Designing an antibody Fv against a DUF2442 protein

The target is a bacterial DUF2442 domain-containing protein.

Target, whose residues carry no prefix: MYLKVTDVEYNGDYSLICTFNDGAVKKVDMTPVLDAPAFQELKDLDLFKQFGLDETIFWGNGADIAPEWLYQNGVPVA

Starting Fv, numbered sequentially along its heavy (H:) and light (L:) chains: VH: QVQLVQSGAEVKKPGASVKVSCKAFGYTFTRSGIHWVRQAPGQGLEWVGWINPNNGKTNYAQKFQGRVTMTRDTSISTAYMELSRLRSDDTAVYYCARGRSLSGMFDIWGQGTMVTVSS VL: DIQMTQSPSSVSASVGDRVTIACRASESITFFLNWYQQRPGKAPQLLIYAANILQSGVPSRFSGSGSGTDFTLTINSLQPEDFATYYCQQFREYPFTFGGGTKLEIK

Predicted structure:
């Protein structure tokens, strides 16, 4: 089964709370990816907050993020 | 089923133009970038550029600037790459690919379109 | 532009072998490096994302490591279906660039 994001909430700064299709809930710091070309516009926090969800998180500028990256780099929420 | 389906092979003379199409199925076309990558016979992969299907913004490799135009028609979930003033060294398979995650992960590729430029 | 150098350009190995392919960037790309597999006559397929993240559906015998300028792709216990050409690709900056490829041949 392919990993999917089933819910996402903004958690302040460049942080997101992600829920996955295996039931895991993780807090993810997105700061490390902001240097990628498509994510540089998202250093503007107003644009960063304007995400959507379709199996993974996406933004209007064409950026999205692999669920696998979020999963590997997230910290479990207790 | 997520897939990208490209138009058929083209044979062109030097100086002509070619327009290759790439139709998306099984996902929301406007949410991910469409990249174009070419491969000359027996050679490696070369990035041509990409288009944001949502707003139409493009970024082209400098080598192709002035000769390539990338467009899309969101009503039919289709991206296009047009390459003008063709030369024999433009002979290659041209792939479209969905660029997900950090704008550099090409997770779905079209089947490729062979463009042959010969005099 | 960031130059990507792969080595070796080709390798012959037997089923069951461990194979390691190297990729070097001309300047730091931190972790913005992907690996692709291309079978003859087919489009490339993504194997490894962001240096070390295995794409869903890719067998666990594939792994990636490295950061900065030096990266490796490792295939543990080589299988017949792994006969292909492997490419690294940086996405730290435009234009995105690929390594020259490593052709893996089965003895």
């Amino acid at each position: 089964m392919y990993l999917k994001v089933t819910d996402v909430e903004y958690n302040g700064d460049y942080s997101l709370i992600c829920t996955f299709n295996d039931g895991a809930v993780k807090k993810v710091d997105m700061t490390p990816v902001l240097d990628a070309p498509a994510f540089q516009e998202l250093k503007d926090l107003d644009l960063f907050k304007q995400f959507g969800l379709d199996e993974t998180i996406f933004w209007g500028n064409g950026a999205d993020i692999a669920p696998e990256w979020l999963y590997q780099n997230g910290v479990p929420v207790a | 089923q997520v897939q990208l389906v490209q138009s058929g092979a083209e044979v062109k003379k030097p100086g002509a133009s070619v327009k290759v199409s790439c139709k998306a199925f099984g996902y929301t076309f406007t949410r991910s970038g469409i990249h174009w990558v070419r491969q000359a016979p027996g050679q490696g992969l070369e990035w041509v550029g990409w288009i944001n299907p949502n707003n139409g913004k493009t970024n082209y490799a400098q080598k192709f600037q002035g000769r390539v135009t990338m467009t899309r028609d969101t009503s039919i979930s289709t991206a296009y790459m047009e390459l003008s003033r063709l030369r024999s060294d433009d002979t290659a398979v041209y792939y479209c690919a969905r660029g997900r995650s950090l704008s550099g992960m090409f997770d779905i590729w079209g089947q490729g379109t062979m463009v042959t430029v010969s005099s | 532009d960031i130059q990507m150098t792969q080595s070796p350009s080709s390798v012959s190995a037997s089923v069951g072998d461990r194979v390691t392919i190297a990729c070097r960037a001309s300047e730091s790309i931190t972790f913005f490096l992907n690996w692709y597999q291309q079978r003859p006559g087919k489009a490339p397929q993504l194997l490894i994302y962001a240096a070390n993240i295995l794409q869903s559906g890719v067998p666990s015998r594939f792994s990636g490591s490295g950061s900065g300028t030096d990266f490796t792709l490792t295939i543990n216990s080589l299988q017949p279906e792994d006969f292909a050409t492997y490419y690294c690709q940086q996405f730290r900056e435009y234009p995105f660039t690929f390594g020259g490829g490593t052709k893996l041949e089965i003895k």

All structures and binding outcomes here come from computed predictions, not from measurements.

What does H:S101D/L:Y94L do to the starting design, our first parent? It is predicted to bind worse. In CDR-H3, H:S101 hydrogen-bonds to target D64 and the A66 backbone, while L:Y94 in CDR-L3 rests against P37. The variant cannot be placed reliably, but an aspartate beside D64 may be repelled, and leucine may cover the proline less well than a ring.

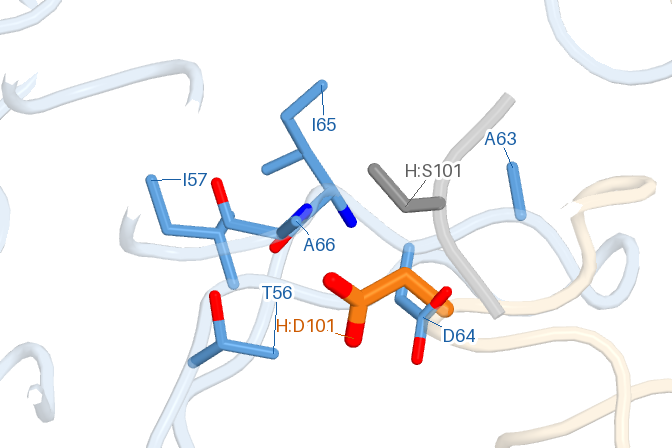
H:S101D is laid onto the parent's pose near D64, I65 and A66, with the old side chain gray, the new one orange and the target blue. Each close-up shows one of several predicted models, with close polar atoms joined by dashes; some don't hold up in repeat predictions, and the text doesn't count them.

How does a pair of tyrosines, H:S103Y/L:F31Y, fare? The pair scores below the parent. H:S103 in CDR-H3 only grazes A38 and G62, and L:F31 in CDR-L1 leans on P32. The new contacts are uncertain: a ring might crowd the serine's place, or the added hydroxyl might suit P32 poorly.

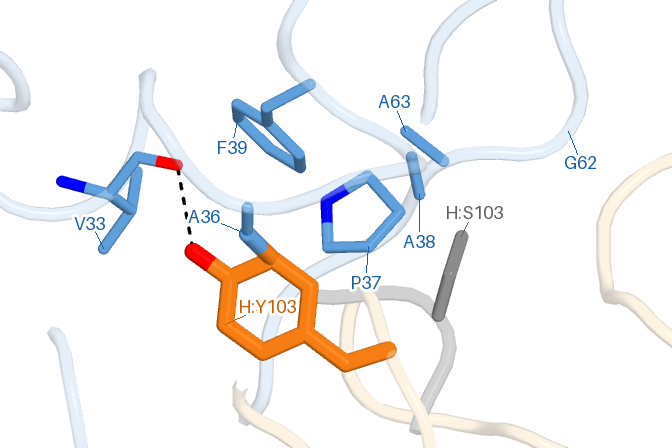
H:S103Y is shown with target A38, F39 and G62.

What follows from trimming two side chains with H:R31S/L:F32A? The result is a large predicted loss. H:R31 in CDR-H1 forms a salt bridge with D54 and lies against F58, while L:F32 in CDR-L1 covers D35 and A36. No dependable structure emerges, but such short replacements probably give up both the charge pair and much of the packing.

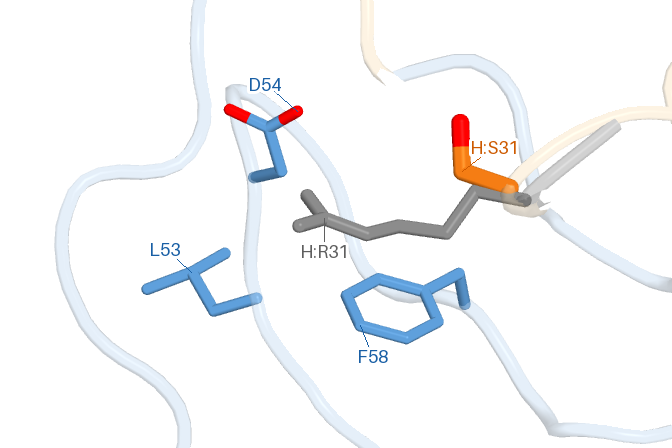
H:R31S is overlaid on the parent's pose beside target L53, D54 and F58.

And H:R31K/L:F91I, which keeps the positive charge? It scores far below the parent. Lysine lacks arginine's flat guanidinium group, which may matter against D54 and F58. L:F91 in CDR-L3 hardly reaches P37, though it could support its own loop. With the binding geometry unresolved, neither change can be singled out.

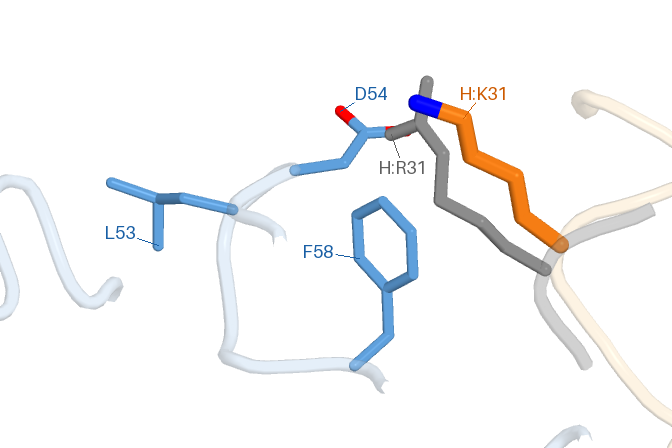
H:R31K appears with target L53, D54 and F58.

What happens with H:R31W/L:R92H? These changes are expected to reduce affinity sharply. Tryptophan cannot form the salt bridge to D54, and histidine may be too short to keep the hydrogen bond from L:R92 in CDR-L3 to the D35 backbone. Both explanations rest on the parent's contacts, since the variant's placement is unclear.

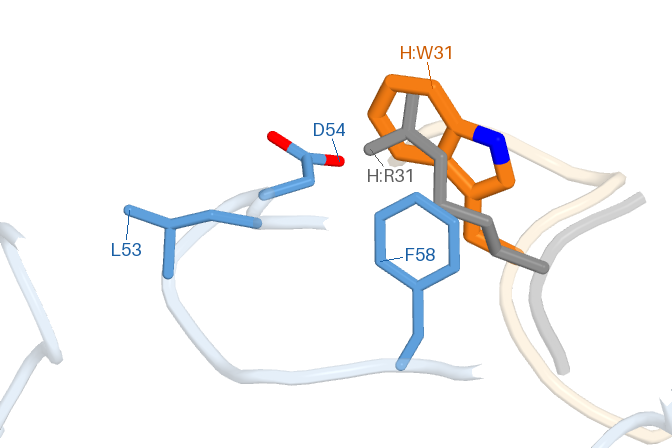
H:R31W is drawn beside target L53, D54 and F58.

How do two valines, L:F32V/L:I53V, compare? They are predicted to destabilize the complex greatly. L:I53 in CDR-L2 sits against E68, W69 and Q72 on a target helix. Valine is still hydrophobic but may fall short there, or at D35 and A36 where L:F32 lies. The model is too uncertain to say which.

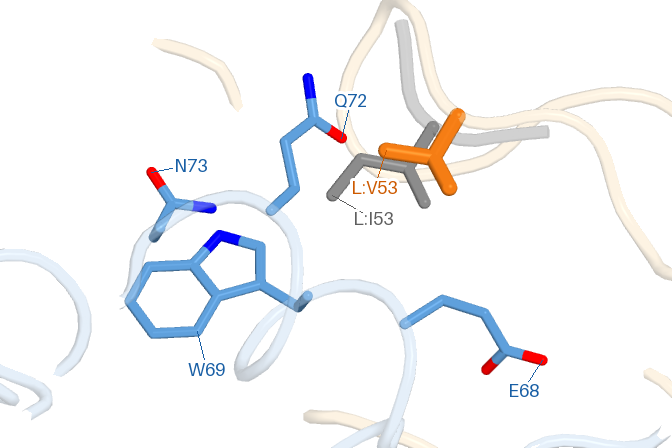
L:I53V is shown with target E68, W69 and Q72.

What comes of H:G33N/L:I53F? This trial brings a predicted gain and becomes the parent. H:N33 in CDR-H1 brushes N61 as well as the G62 that glycine approached, and L:F53 meets the same helix residues as isoleucine. Elsewhere, H:N52 gains a hydrogen bond to the G60 backbone, while H:M105 loses contact with A66, L:Y49 with W69, and L:N52 its bond to Q72. These exchanges do not clearly explain the gain, which could come from either change.

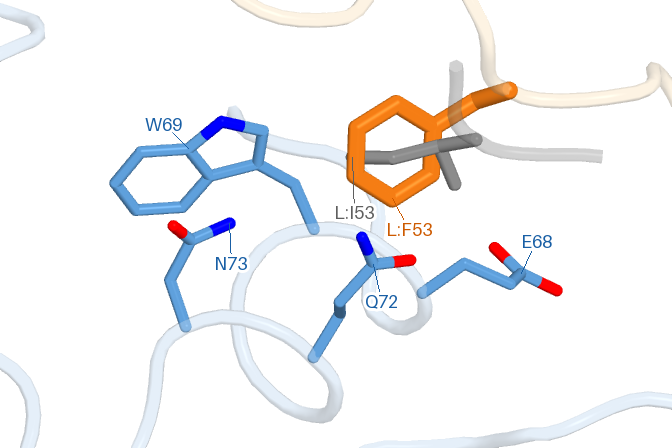
L:I53F appears beside target E68, W69 and Q72.

Where does L:F32Y/L:F96N stand against this new parent? It is predicted to bind far worse. Tyrosine adds a hydroxyl where L:F32 meets D35 and A36, and asparagine removes a CDR-L3 ring that only skims P37. There is no trustworthy pose, but burying the hydroxyl could be costly, as could losing support within the antibody.

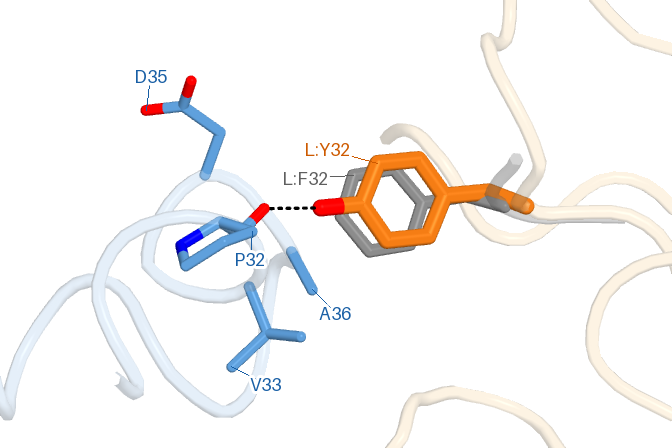
L:F32Y is drawn with target V33, D35 and A36.

What does the single change H:S101H do? It is predicted to stabilize the complex and is carried forward. Histidine keeps this position's hydrogen bonds to D64 and the A66 backbone, and adds packing against I65, A66 and W69 that the parent's serine lacks. Filling this largely nonpolar patch apparently outweighs the loss of H:R31 packing against D54 and of hydrogen bonds from H:N52 to N61 and L:Y49 to E68.

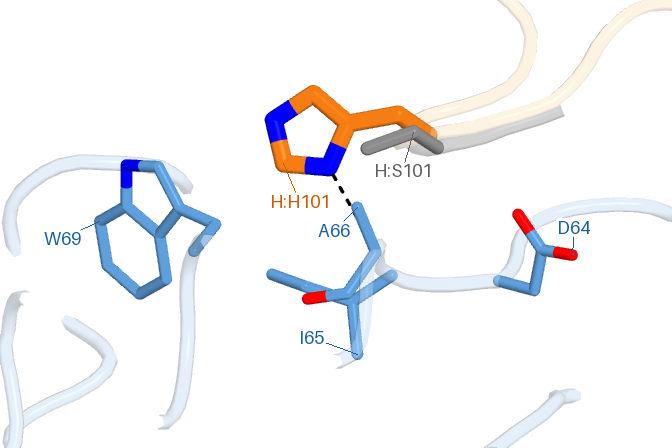
H:S101H is shown among target D64, I65, A66 and W69.

How does the complex respond to H:N54I/H:R100Y? The variant scores below the parent. In CDR-H2, H:I54 settles against G60, which asparagine scarcely reached. In CDR-H3, H:Y100 touches D64 and A66 but gives up arginine's salt bridge to D64. That charge pair may be worth more than the added packing, even with H:R31 packing against D54 again and H:N52 regaining its bond to N61.

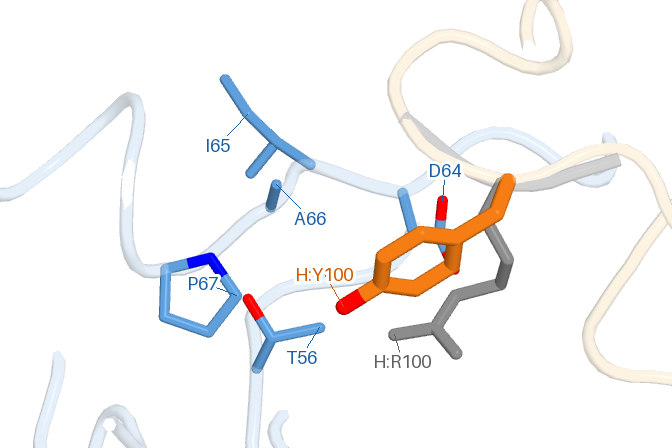
H:R100Y appears with target T56, D64 and A66.

What is the effect of L:F53S/L:Y94F? Predicted binding is far worse. Serine probably cannot span E68, W69 and Q72 as L:F53 does, while L:F94 keeps a ring for P37 but drops the hydroxyl. Lost bulk is a plausible cause, though no reliable structure backs it.

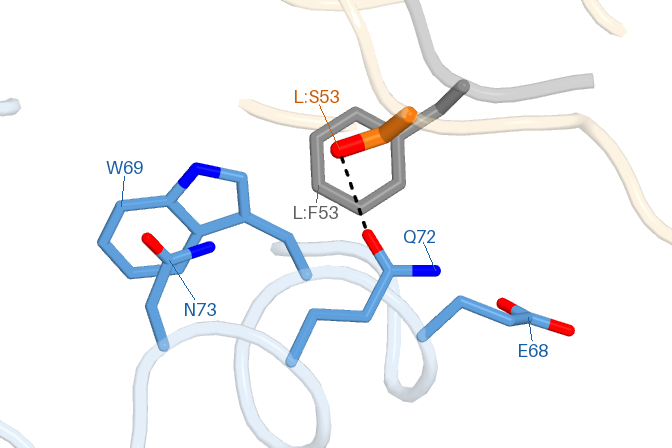
L:F53S is drawn near target E68, W69 and Q72.

What about asparagine at both positions, L:F53N/L:Y94N? This too is a large predicted loss. Small polar amides replace the rings that lie against W69 and P37. Their own positions are uncertain, but they are likely poor partners for those nonpolar surfaces.

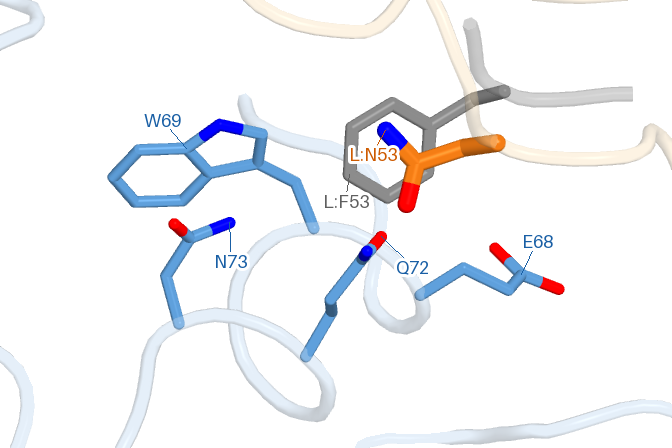
L:F53N is shown beside target E68, W69 and Q72.

How does H:R100Y behave alone? It is expected to reduce affinity. Tyrosine again reaches D64 and A66 without the salt bridge. This change is thus enough to cause a loss by itself, which suggests that D64 prefers a positive partner to a neutral ring.

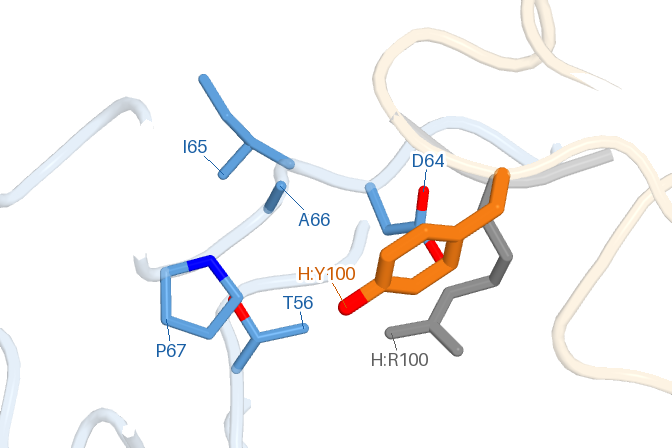
H:R100Y is drawn with target D64, I65 and A66.

What does L:T30S do? It scores about level with the parent, which is retained. Neither threonine nor serine at this CDR-L1 position makes lasting contact with the target, so removing a methyl group presumably matters little.

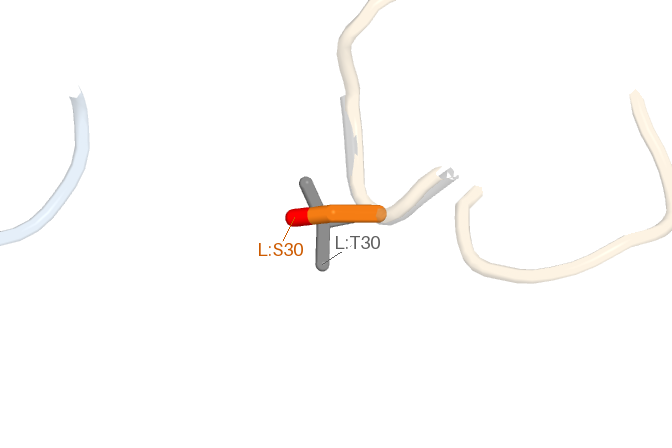
L:T30S is shown with no target residue close enough to draw.

How does L:F32S/L:Y94F turn out? It is predicted to destabilize the complex severely. In this parent, L:F32 covers V33, D35 and A36, a stretch that serine is unlikely to fill. The variant has no well-defined placement, and removing the L:Y94 hydroxyl may also contribute, since that change appears in an earlier large loss.

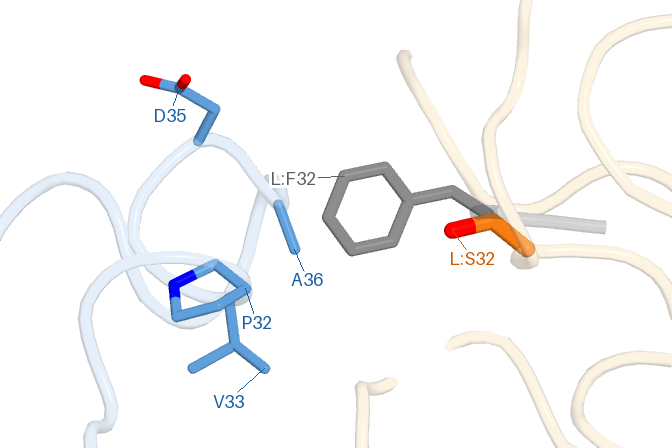
L:F32S appears near target V33, D35 and A36.

What results from H:H101F/L:F53I? The pair is predicted to bind better and becomes the parent. H:F101 gives up the hydrogen bond to the A66 backbone but keeps its own backbone bond to D64 and its packing against I65, A66 and W69. The restored L:I53 still meets E68, W69 and Q72. Around them, L:F31 now reaches W69, H:R31 regains its packing against D54, and L:Y49 bonds to E68 again. A more hydrophobic ring may suit the patch around I65, though the trial does not separate the two changes.

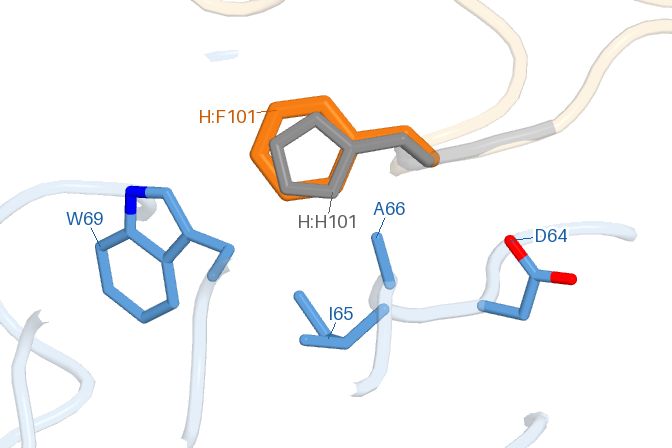
H:H101F is shown among target D64, I65, A66 and W69.

This last parent is the best design overall. It differs from the start only by H:G33N/H:S101F and is predicted to bind far better.

Final Fv: VH: QVQLVQSGAEVKKPGASVKVSCKAFGYTFTRSNIHWVRQAPGQGLEWVGWINPNNGKTNYAQKFQGRVTMTRDTSISTAYMELSRLRSDDTAVYYCARGRFLSGMFDIWGQGTMVTVSS VL: DIQMTQSPSSVSASVGDRVTIACRASESITFFLNWYQQRPGKAPQLLIYAANILQSGVPSRFSGSGSGTDFTLTINSLQPEDFATYYCQQFREYPFTFGGGTKLEIK

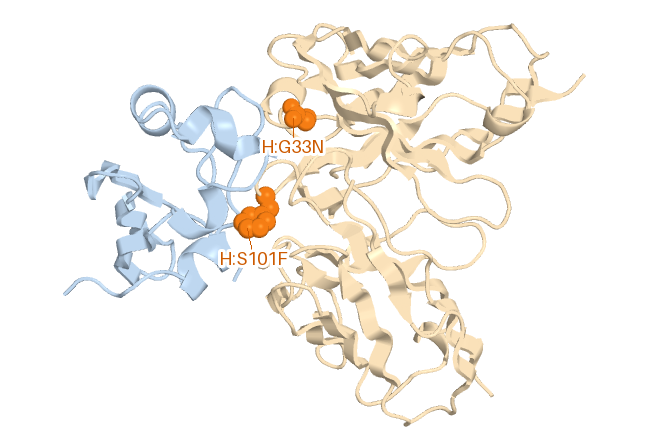
The whole final complex shows the target in pale blue and the binder in pale orange, with the H:G33N/H:S101F side chains as orange spheres.

Against this target, the predictions favor a hydrophobic center flanked by charge pairs. CDR-H3 supplies the center, with a ring at H:101 against I65, A66 and W69, and H:L102, never varied, against V33, A36, F39 and I65. Both bond to D64 through their backbones. Arginine is favored at H:100 for D64 and, on the evidence of paired changes only, at H:31 for D54. H:N33 is retained, although its own contribution is unknown.

On the light chain, the better-scoring designs keep aromatic L:F31, L:F32 and L:Y94 along the stretch from P32 to P37, L:R92 at the D35 backbone, and isoleucine or phenylalanine at L:53 against the W69 helix. The predictions argue against giving up the D64 salt bridge. Less directly, because those changes come in pairs, they also discourage an acid at H:101, replacing H:R31, L:F32 or L:Y94, and a small or polar side chain at L:53.